# Side-chain replacements in a nanobody against a plasmid stabilization system protein

The target is a plasmid stabilization system protein from Pseudomonadota, or possibly one domain of it. The site is a helical surface that mixes acidic, basic and hydrophobic side chains.

Target sequence: MRLLWRPSAEEDRRAIFLYIATDNIAAAEALDDRIASCARQLLDFPGSGREGRISNTRELVIPGTRYLIVYSASQETTEIIRVLHTAQKWPPDEDSPEN

Starting nanobody: QVQLVESGGGLVQVGGSLRLSCVVSGSIDTYDSMGWYRQAPGKRREMVADISNSGNPIYAGSVKGRFTISRDNAKKTSYLQMNNVKPEDTGVYYCRLFGDGGYWGQGTQVTVSS

Computed backbone of the complex, before any changes:
């Protein structure tokens, strides 16, 4: 089983880290360690998240945080799609899908 | 095991230029980004610049247009070119490798004098 990070998820990790690090580098590091650890758990337990809001995805709330991982698990690959604050709009803006 | 070593720090006059380097030893996966952070005395550490594995940079507003981040993946090295430096650029500059388990370098001092 391989763990892959979609570029969008890597950008989310960078953005989250930079946001937290403005006030507290140690807290930013701790959260990023939790994100990475939870993603690695999905290699062993790909079904531990809930069925996602987008077809063929799953969502895992990171324990003790306000963040969740959006991922897909296929054949031999777990792909991390996004890392989102639970208050963020997901899926993307409804005005976009019509067009 | 991954280790990061910064170099290039030192004394520079206001308006001058300085180039920092960060060499990474050990394995780097393709999604790792490389970043530069700084900490001035009495202030919190702040992001200066970050460059993704594919070469897409992000800059703090305070340095945009003056600093350029780059990387050479073959040499496992990140560079921070500091131009038109200001007194507020004084601080310890840290390299950070972002990816599975973040890593920090030990830091290199940059001092901007008038």
């Amino acid at each position: 089983m391989r763990l892959l990070w979609r570029p969008s998820a890597e950008e989310d990790r960078r953005a989250i880290f930079l946001y937290i690090a403005t006030d507290n580098i140690a807290a930013a590091e701790a959260l990023d360690d939790r994100i990475a650890s939870c993603a690695r758990q999905l290699l062993d337990f790909p079904g531990s998240g809930r069925e996602g809001r987008i077809s063929n995805t799953r969502e895992l709330v990171i324990p003790g945080t306000r963040y969740l991982i959006v991922y897909s698990a296929s054949q031999e690959t777990t792909e991390i799609i996004r890392v989102l604050h639970t208050a963020q709009k997901w899926p993307p803006d409804e005005d976009s899908p019509e067009n | 095991q991954v280790q990061l070593v910064e170099s290039g720090g030192g004394l520079v006059q206001v308006g001058g230029s300085l180039r920092l380097s960060c060499v990474v030893s050990g394995s780097i996966d393709t999604y790792d980004s490389m970043g530069w952070y700084r900490q001035a005395p009495g202030k919190r550490r702040e992001m200066v610049a970050d460059i993704s594995n594919s070469g897409n940079p992000i800059y703090a507003g305070s340095v945009k247009g003056r600093f350029t981040i780059s990387r050479d993946n073959a040499k496992k090295t990140s560079y921070l070119q500091m131009n038109n430096v200001k007194p507020e650029d004084t601080g310890v500059y840290y390299c950070r490798l972002f990816g599975d388990g973040g890593y920090w370098g030990q830091g290199t001092q940059v001092t901007v004098s008038s």

Residues are numbered sequentially along each chain, without an antibody numbering scheme. Every structure and every change in binding described here was computed, not measured. Each round modified the best design so far, called the parent, and was compared with it. All replacements were in the binder.

At the start, the binder's CDR1 lay against target W5 and E10, CDR2 against R14, and CDR3 against R13, R14, F17 and D32. Framework residues met target F17, L18, T22, I25 and E29.

## CDR1, CDR2 and neighboring CDR3 positions

In round 1, T30Y+S52T was predicted to boost binding greatly. Binder T30 had made no stable contact, whereas Y30 packed against target W5 and hydrogen-bonded to E10, displacing binder Y31 as their partner. Position 52 went from packing against target R14 to grazing E10, E11 and R14, and binder R96 gained a salt bridge to target D32. Tyrosine's ring and hydroxyl plausibly suited the aromatic and acidic pair, but neither replacement was tested alone. Both entered the parent.

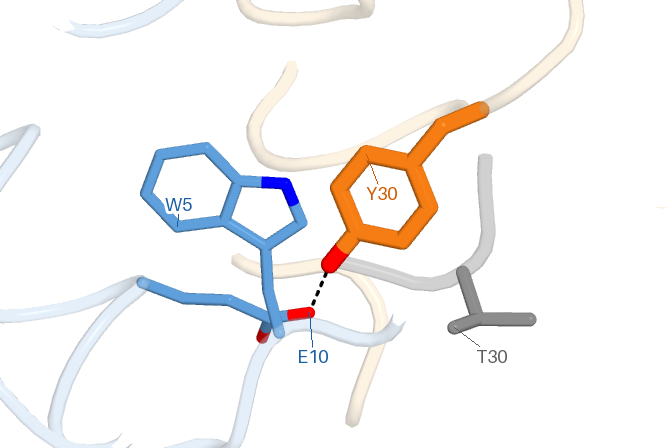
T30Y near target W5 and E10, with the old binder overlaid on the new pose, the old side chain gray, the new one orange and target residues blue. These views use one predicted model apiece and draw its polar contacts as dashes; a bond that most other predictions lack is treated as absent in the text.

Round 2, Y30V+D100W, sharply diminished predicted binding. No reliable pose emerged, so the new contacts were unknown. Valine could not supply the hydrogen bond from binder Y30 to target E10, and tryptophan replaced an acid that had rested against target R40. Either change might have been responsible, and the parent was retained.

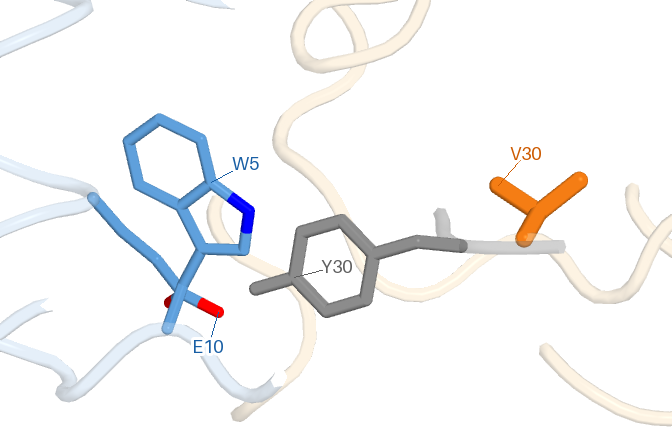
Y30V with target W5 and E10, the variant overlaid on the parent's pose.

Y30S+I58Y, in round 3, was predicted to diminish binding substantially and was discarded. Binder S30 held neither target W5 nor E10, while position 58 in CDR2 moved from target R14 to L18. New salt bridges to target E29 and R40 apparently did not compensate.

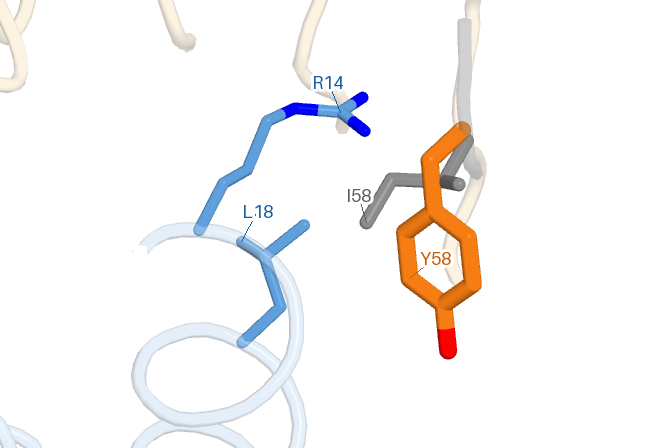
I58Y with target R14 and L18, the old binder overlaid on the new pose.

Round 4 tested T52S+G99A, for which computed binding fell steeply. Binder S52 brushed only target R14, without threonine's light contacts to E10 and E11, and binder N56 lost its hydrogen bond to E11. A99 kept glycine's backbone hydrogen bond to target R13. These modest shifts did not clearly account for so large a drop. The parent stood.

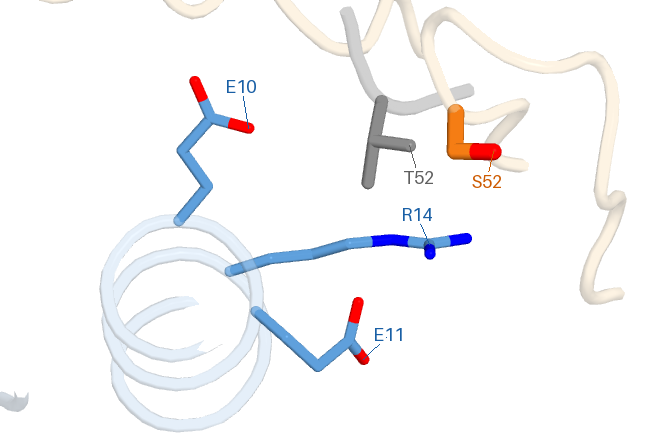
T52S beside target E10, E11 and R14.

A large predicted loss followed Y30F+N56P in round 5, and the pair was dropped. Neither new residue kept a stable contact. Phenylalanine lacked the hydroxyl that had bonded to target E10, and proline lacked the amide side chain of N56, which had hydrogen-bonded to target E11 and, through a backbone bond, to R14.

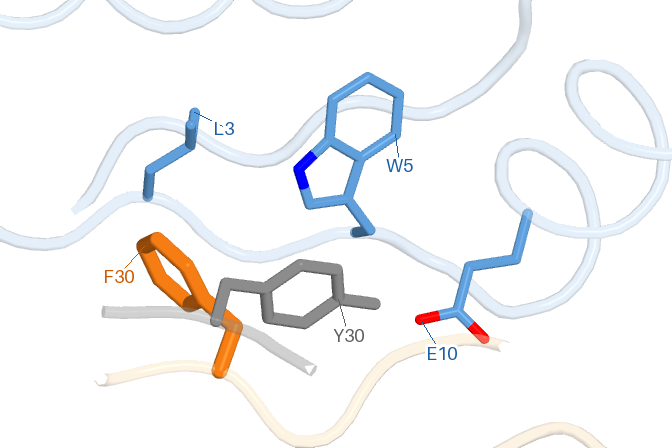
Y30F near target L3, W5 and E10.

## Charge in CDR3 and CDR1

In round 6, G101R was predicted to boost binding and was carried forward. Like glycine, binder R101 only skimmed target R13, D33 and A36, while framework contacts with target D23, F17 and E29 were lost. The contacts did not explain the gain, although a positive charge near acidic D33 may have helped.

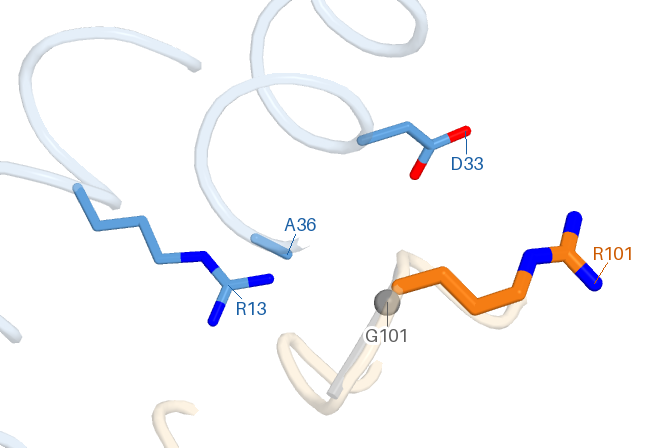
G101R near target R13, D33 and A36.

D32R alone, in round 7, markedly diminished predicted binding. The binder's D32 had sat close to like-charged target E10 but formed a salt bridge with R13. Arginine bridged to E10 instead, while binder Y37 and M47 lost their packing against target L18. Relieving one repulsion thus appeared to cost a useful ion pair and disturb packing elsewhere, and the aspartate stayed.

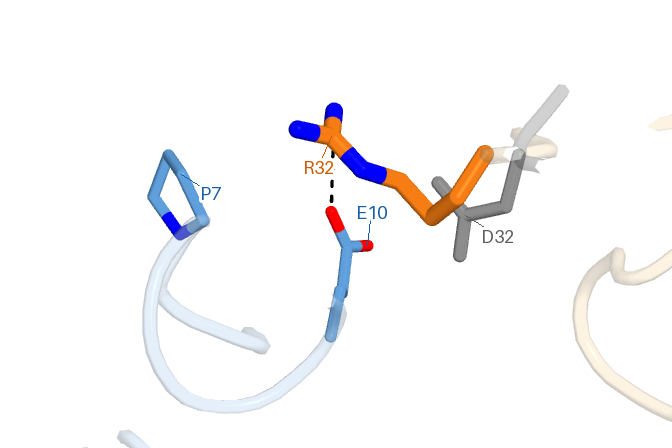
D32R with target P7 and E10, the old binder overlaid on the new pose.

## The loops facing target E10, E11 and R13

Round 8 combined Y30A+N56Q, which was predicted to diminish binding strongly and was not kept. Binder Y30 by then only grazed target L3, and alanine made no lasting contact. Q56 merely brushed target R14, losing asparagine's hydrogen bonds to E11 and R14, and binder S54 lost its contacts with target P7 and E10. The longer amide may have fitted this polar network poorly.

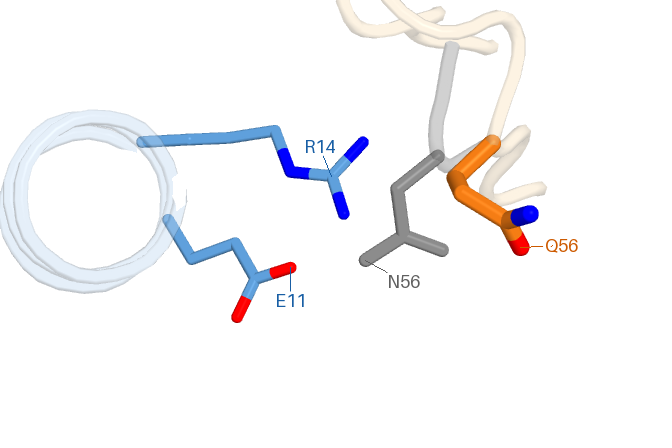
N56Q beside target E11 and R14.

In round 9, Y31N+N53S boosted predicted binding and became the parent. Position 31 went from no stable contact to a light touch on target E10. Binder S53 made side-chain and backbone hydrogen bonds to E10, which N53 had only grazed. Binder S33 gained similar bonds, and binder D32 no longer crowded that carboxylate. Small hydroxyl donors probably suited E10, though the two replacements could not be credited separately.

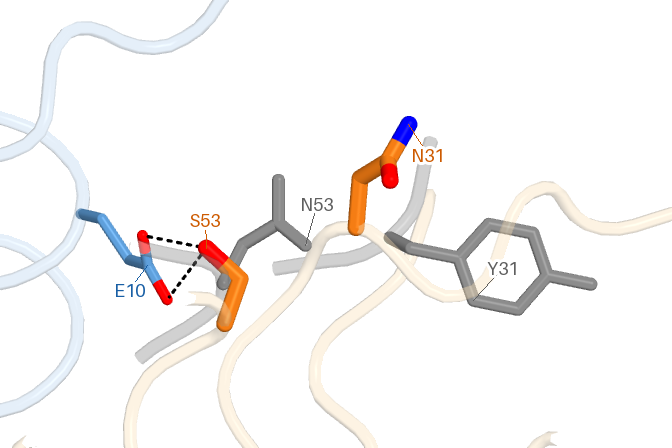
N53S and Y31N around target E10.

Computed binding dropped heavily with D32Y+D100G in round 10, leaving the parent unchanged. Binder Y32 lost aspartate's faint contacts with target E10 and R13. G100 made a backbone hydrogen bond to target R13 in place of the bond and packing between D100 and target R40, and binder S33 lost a hydrogen bond to E10. Removing two acids near target arginines may have been costly.

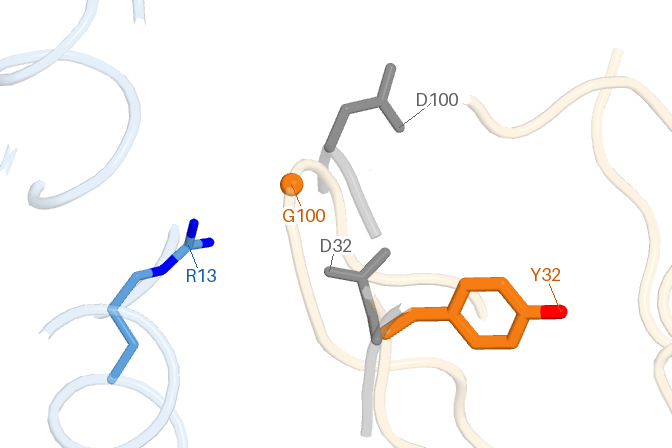
D100G and D32Y with target R13, the old binder overlaid on the new pose.

## Around target R14 and F17

T52S+I58D, in round 11, was predicted to diminish binding greatly and was set aside. Binder position 52 shifted from target E10 to R14, and position 58 from R14 to L18, putting a charge against a hydrophobic side chain. Binder S33 and S53 lost hydrogen bonds to E10, suggesting that the loops had slipped.

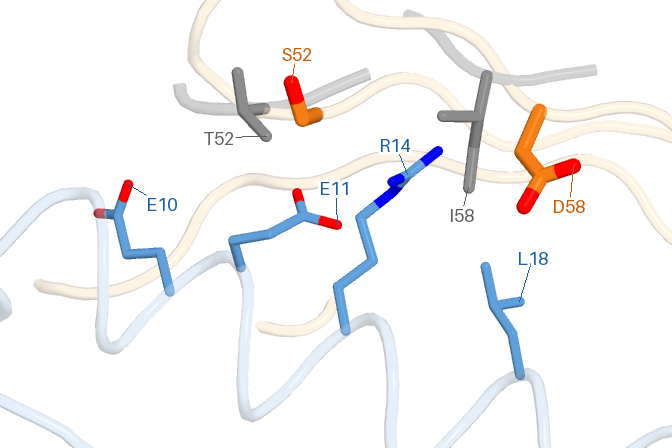
T52S and I58D with target E10, E11, R14 and L18.

Round 12 introduced D50W+R96V, and predicted binding fell sharply. The variant could not be placed with confidence and was abandoned. In the parent, binder D50 had formed a salt bridge with target R14, while R96 had packed against target F17 and bridged to target D32. Neither hydrophobic substitute could form such ion pairs.

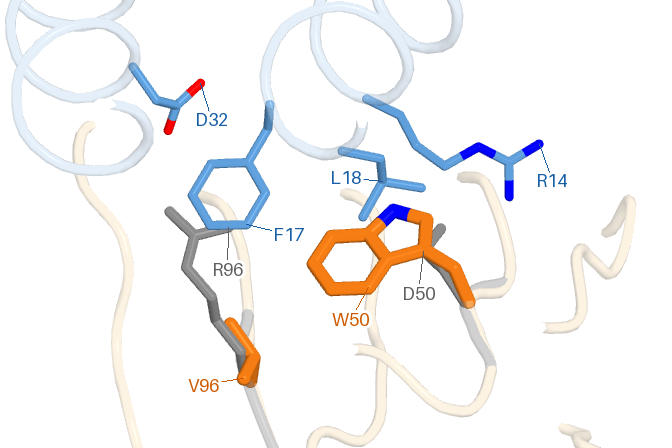
D50W and R96V with target R14, F17, L18 and D32, the variant overlaid on the parent's pose.

For I58D+R101G in round 13, the prediction was again much diminished binding, and the parent was kept. Binder D58 only grazed target R14, against which isoleucine had packed, so an opposite charge seemed a poor substitute for nonpolar contact. Position 101 remained peripheral, consistent with round 6, but CDR2 lost contacts with target E10, E11 and R14.

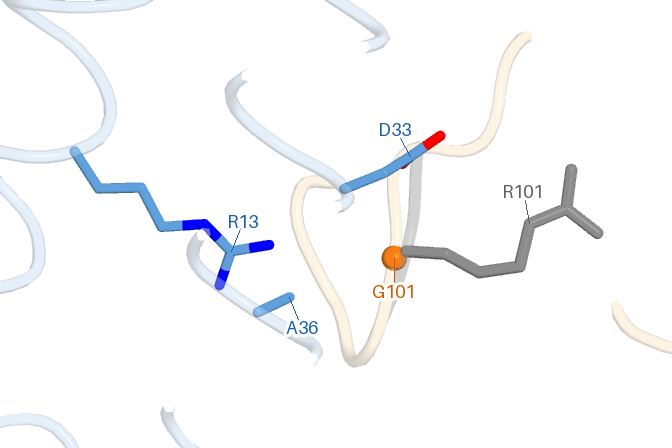
R101G near target R13, D33 and A36.

In round 14, D50L+S53G was predicted to diminish binding severely and went no further. No dependable pose was obtained. The pair removed the binder carboxylate that had met target R14 and the hydroxyl that had met E10, which may have left CDR2 poorly anchored.

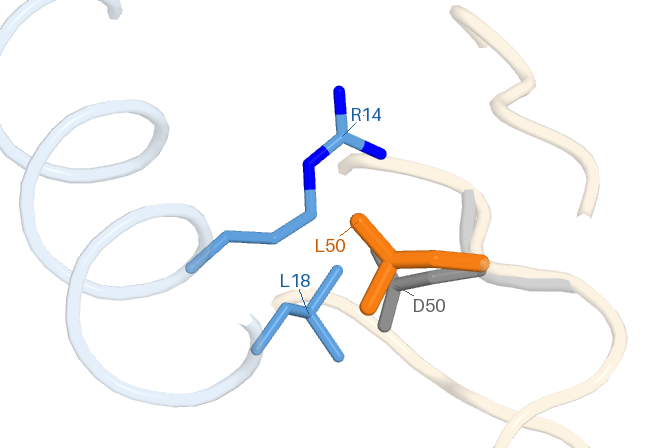
D50L with target R14 and L18, the variant overlaid on the parent's pose.

F98H alone, in round 15, produced a large predicted loss and was rejected. Binder F98 had packed against target R13, R14, F17 and D32, with a backbone hydrogen bond to R13. Histidine hydrogen-bonded to target D32 but lost the R14 packing and the backbone bond. A smaller, more polar ring seemed to fill this space less well.

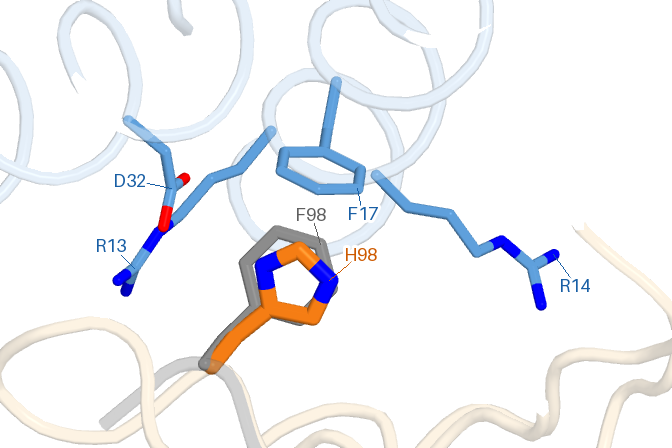
F98H among target R13, R14, F17 and D32.

Round 16, N56T+F98W, also greatly diminished predicted binding and was not adopted. Binder W98 kept phenylalanine's packing partners but not its backbone bond to target R13. T56 lost asparagine's bonds to target E11 and R14, and other contacts with E10 weakened. The contribution of the larger ring could not be isolated.

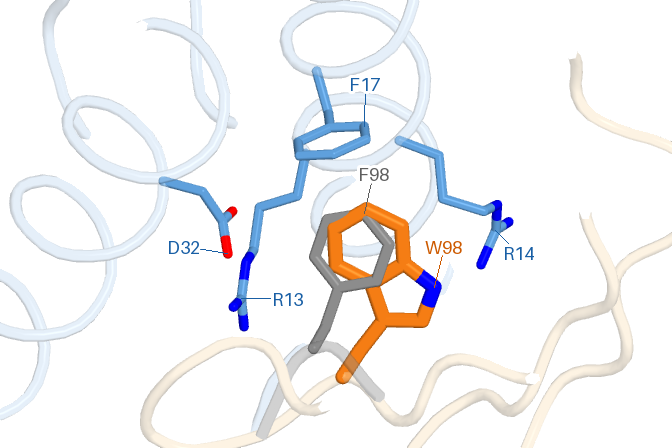
F98W among target R13, R14, F17 and D32.

## What the predictions favor

The best design came from round 9 and carried T30Y+Y31N+S52T+N53S+G101R. It had a confidently modelled interface and was predicted to bind far better than the start.

Final nanobody: QVQLVESGGGLVQVGGSLRLSCVVSGSIDYNDSMGWYRQAPGKRREMVADITSSGNPIYAGSVKGRFTISRDNAKKTSYLQMNNVKPEDTGVYYCRLFGDRGYWGQGTQVTVSS

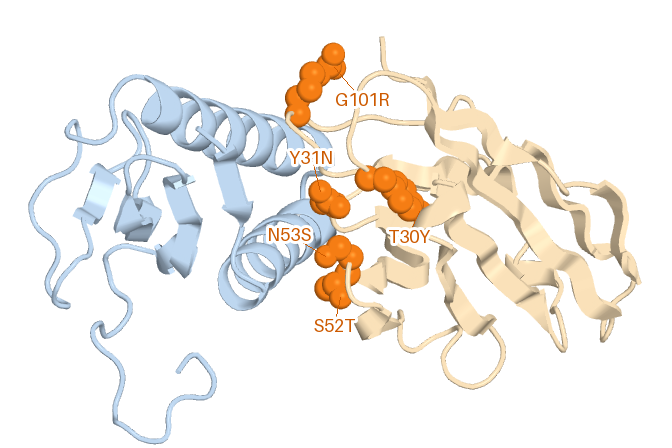
The final complex, with the target pale blue, the binder pale orange and side chains that differ from the start as orange spheres.

The predictions favored small polar binder residues along the acidic edge: S33, T52 and S53 at target E10, and N56 at E11. Target R14 was best met by an acid at binder position 50 and isoleucine at 58. Phenylalanine at 98 filled the space beside target R13 and F17, with binder R96 bridging to target D32 and binder D100 resting against R40. Framework Y37, R45, M47 and W104 covered target F17, L18 and I25. Binder Y30 and R101 belonged to the best design, although neither had a firm contact in it.

The clearest changes to avoid, each tested alone, were charge reversal at binder position 32 and histidine at 98. Evidence from paired replacements also argued against hydrophobic residues at 50, aspartate at 58, and giving up Y30, T52, N56 or D100.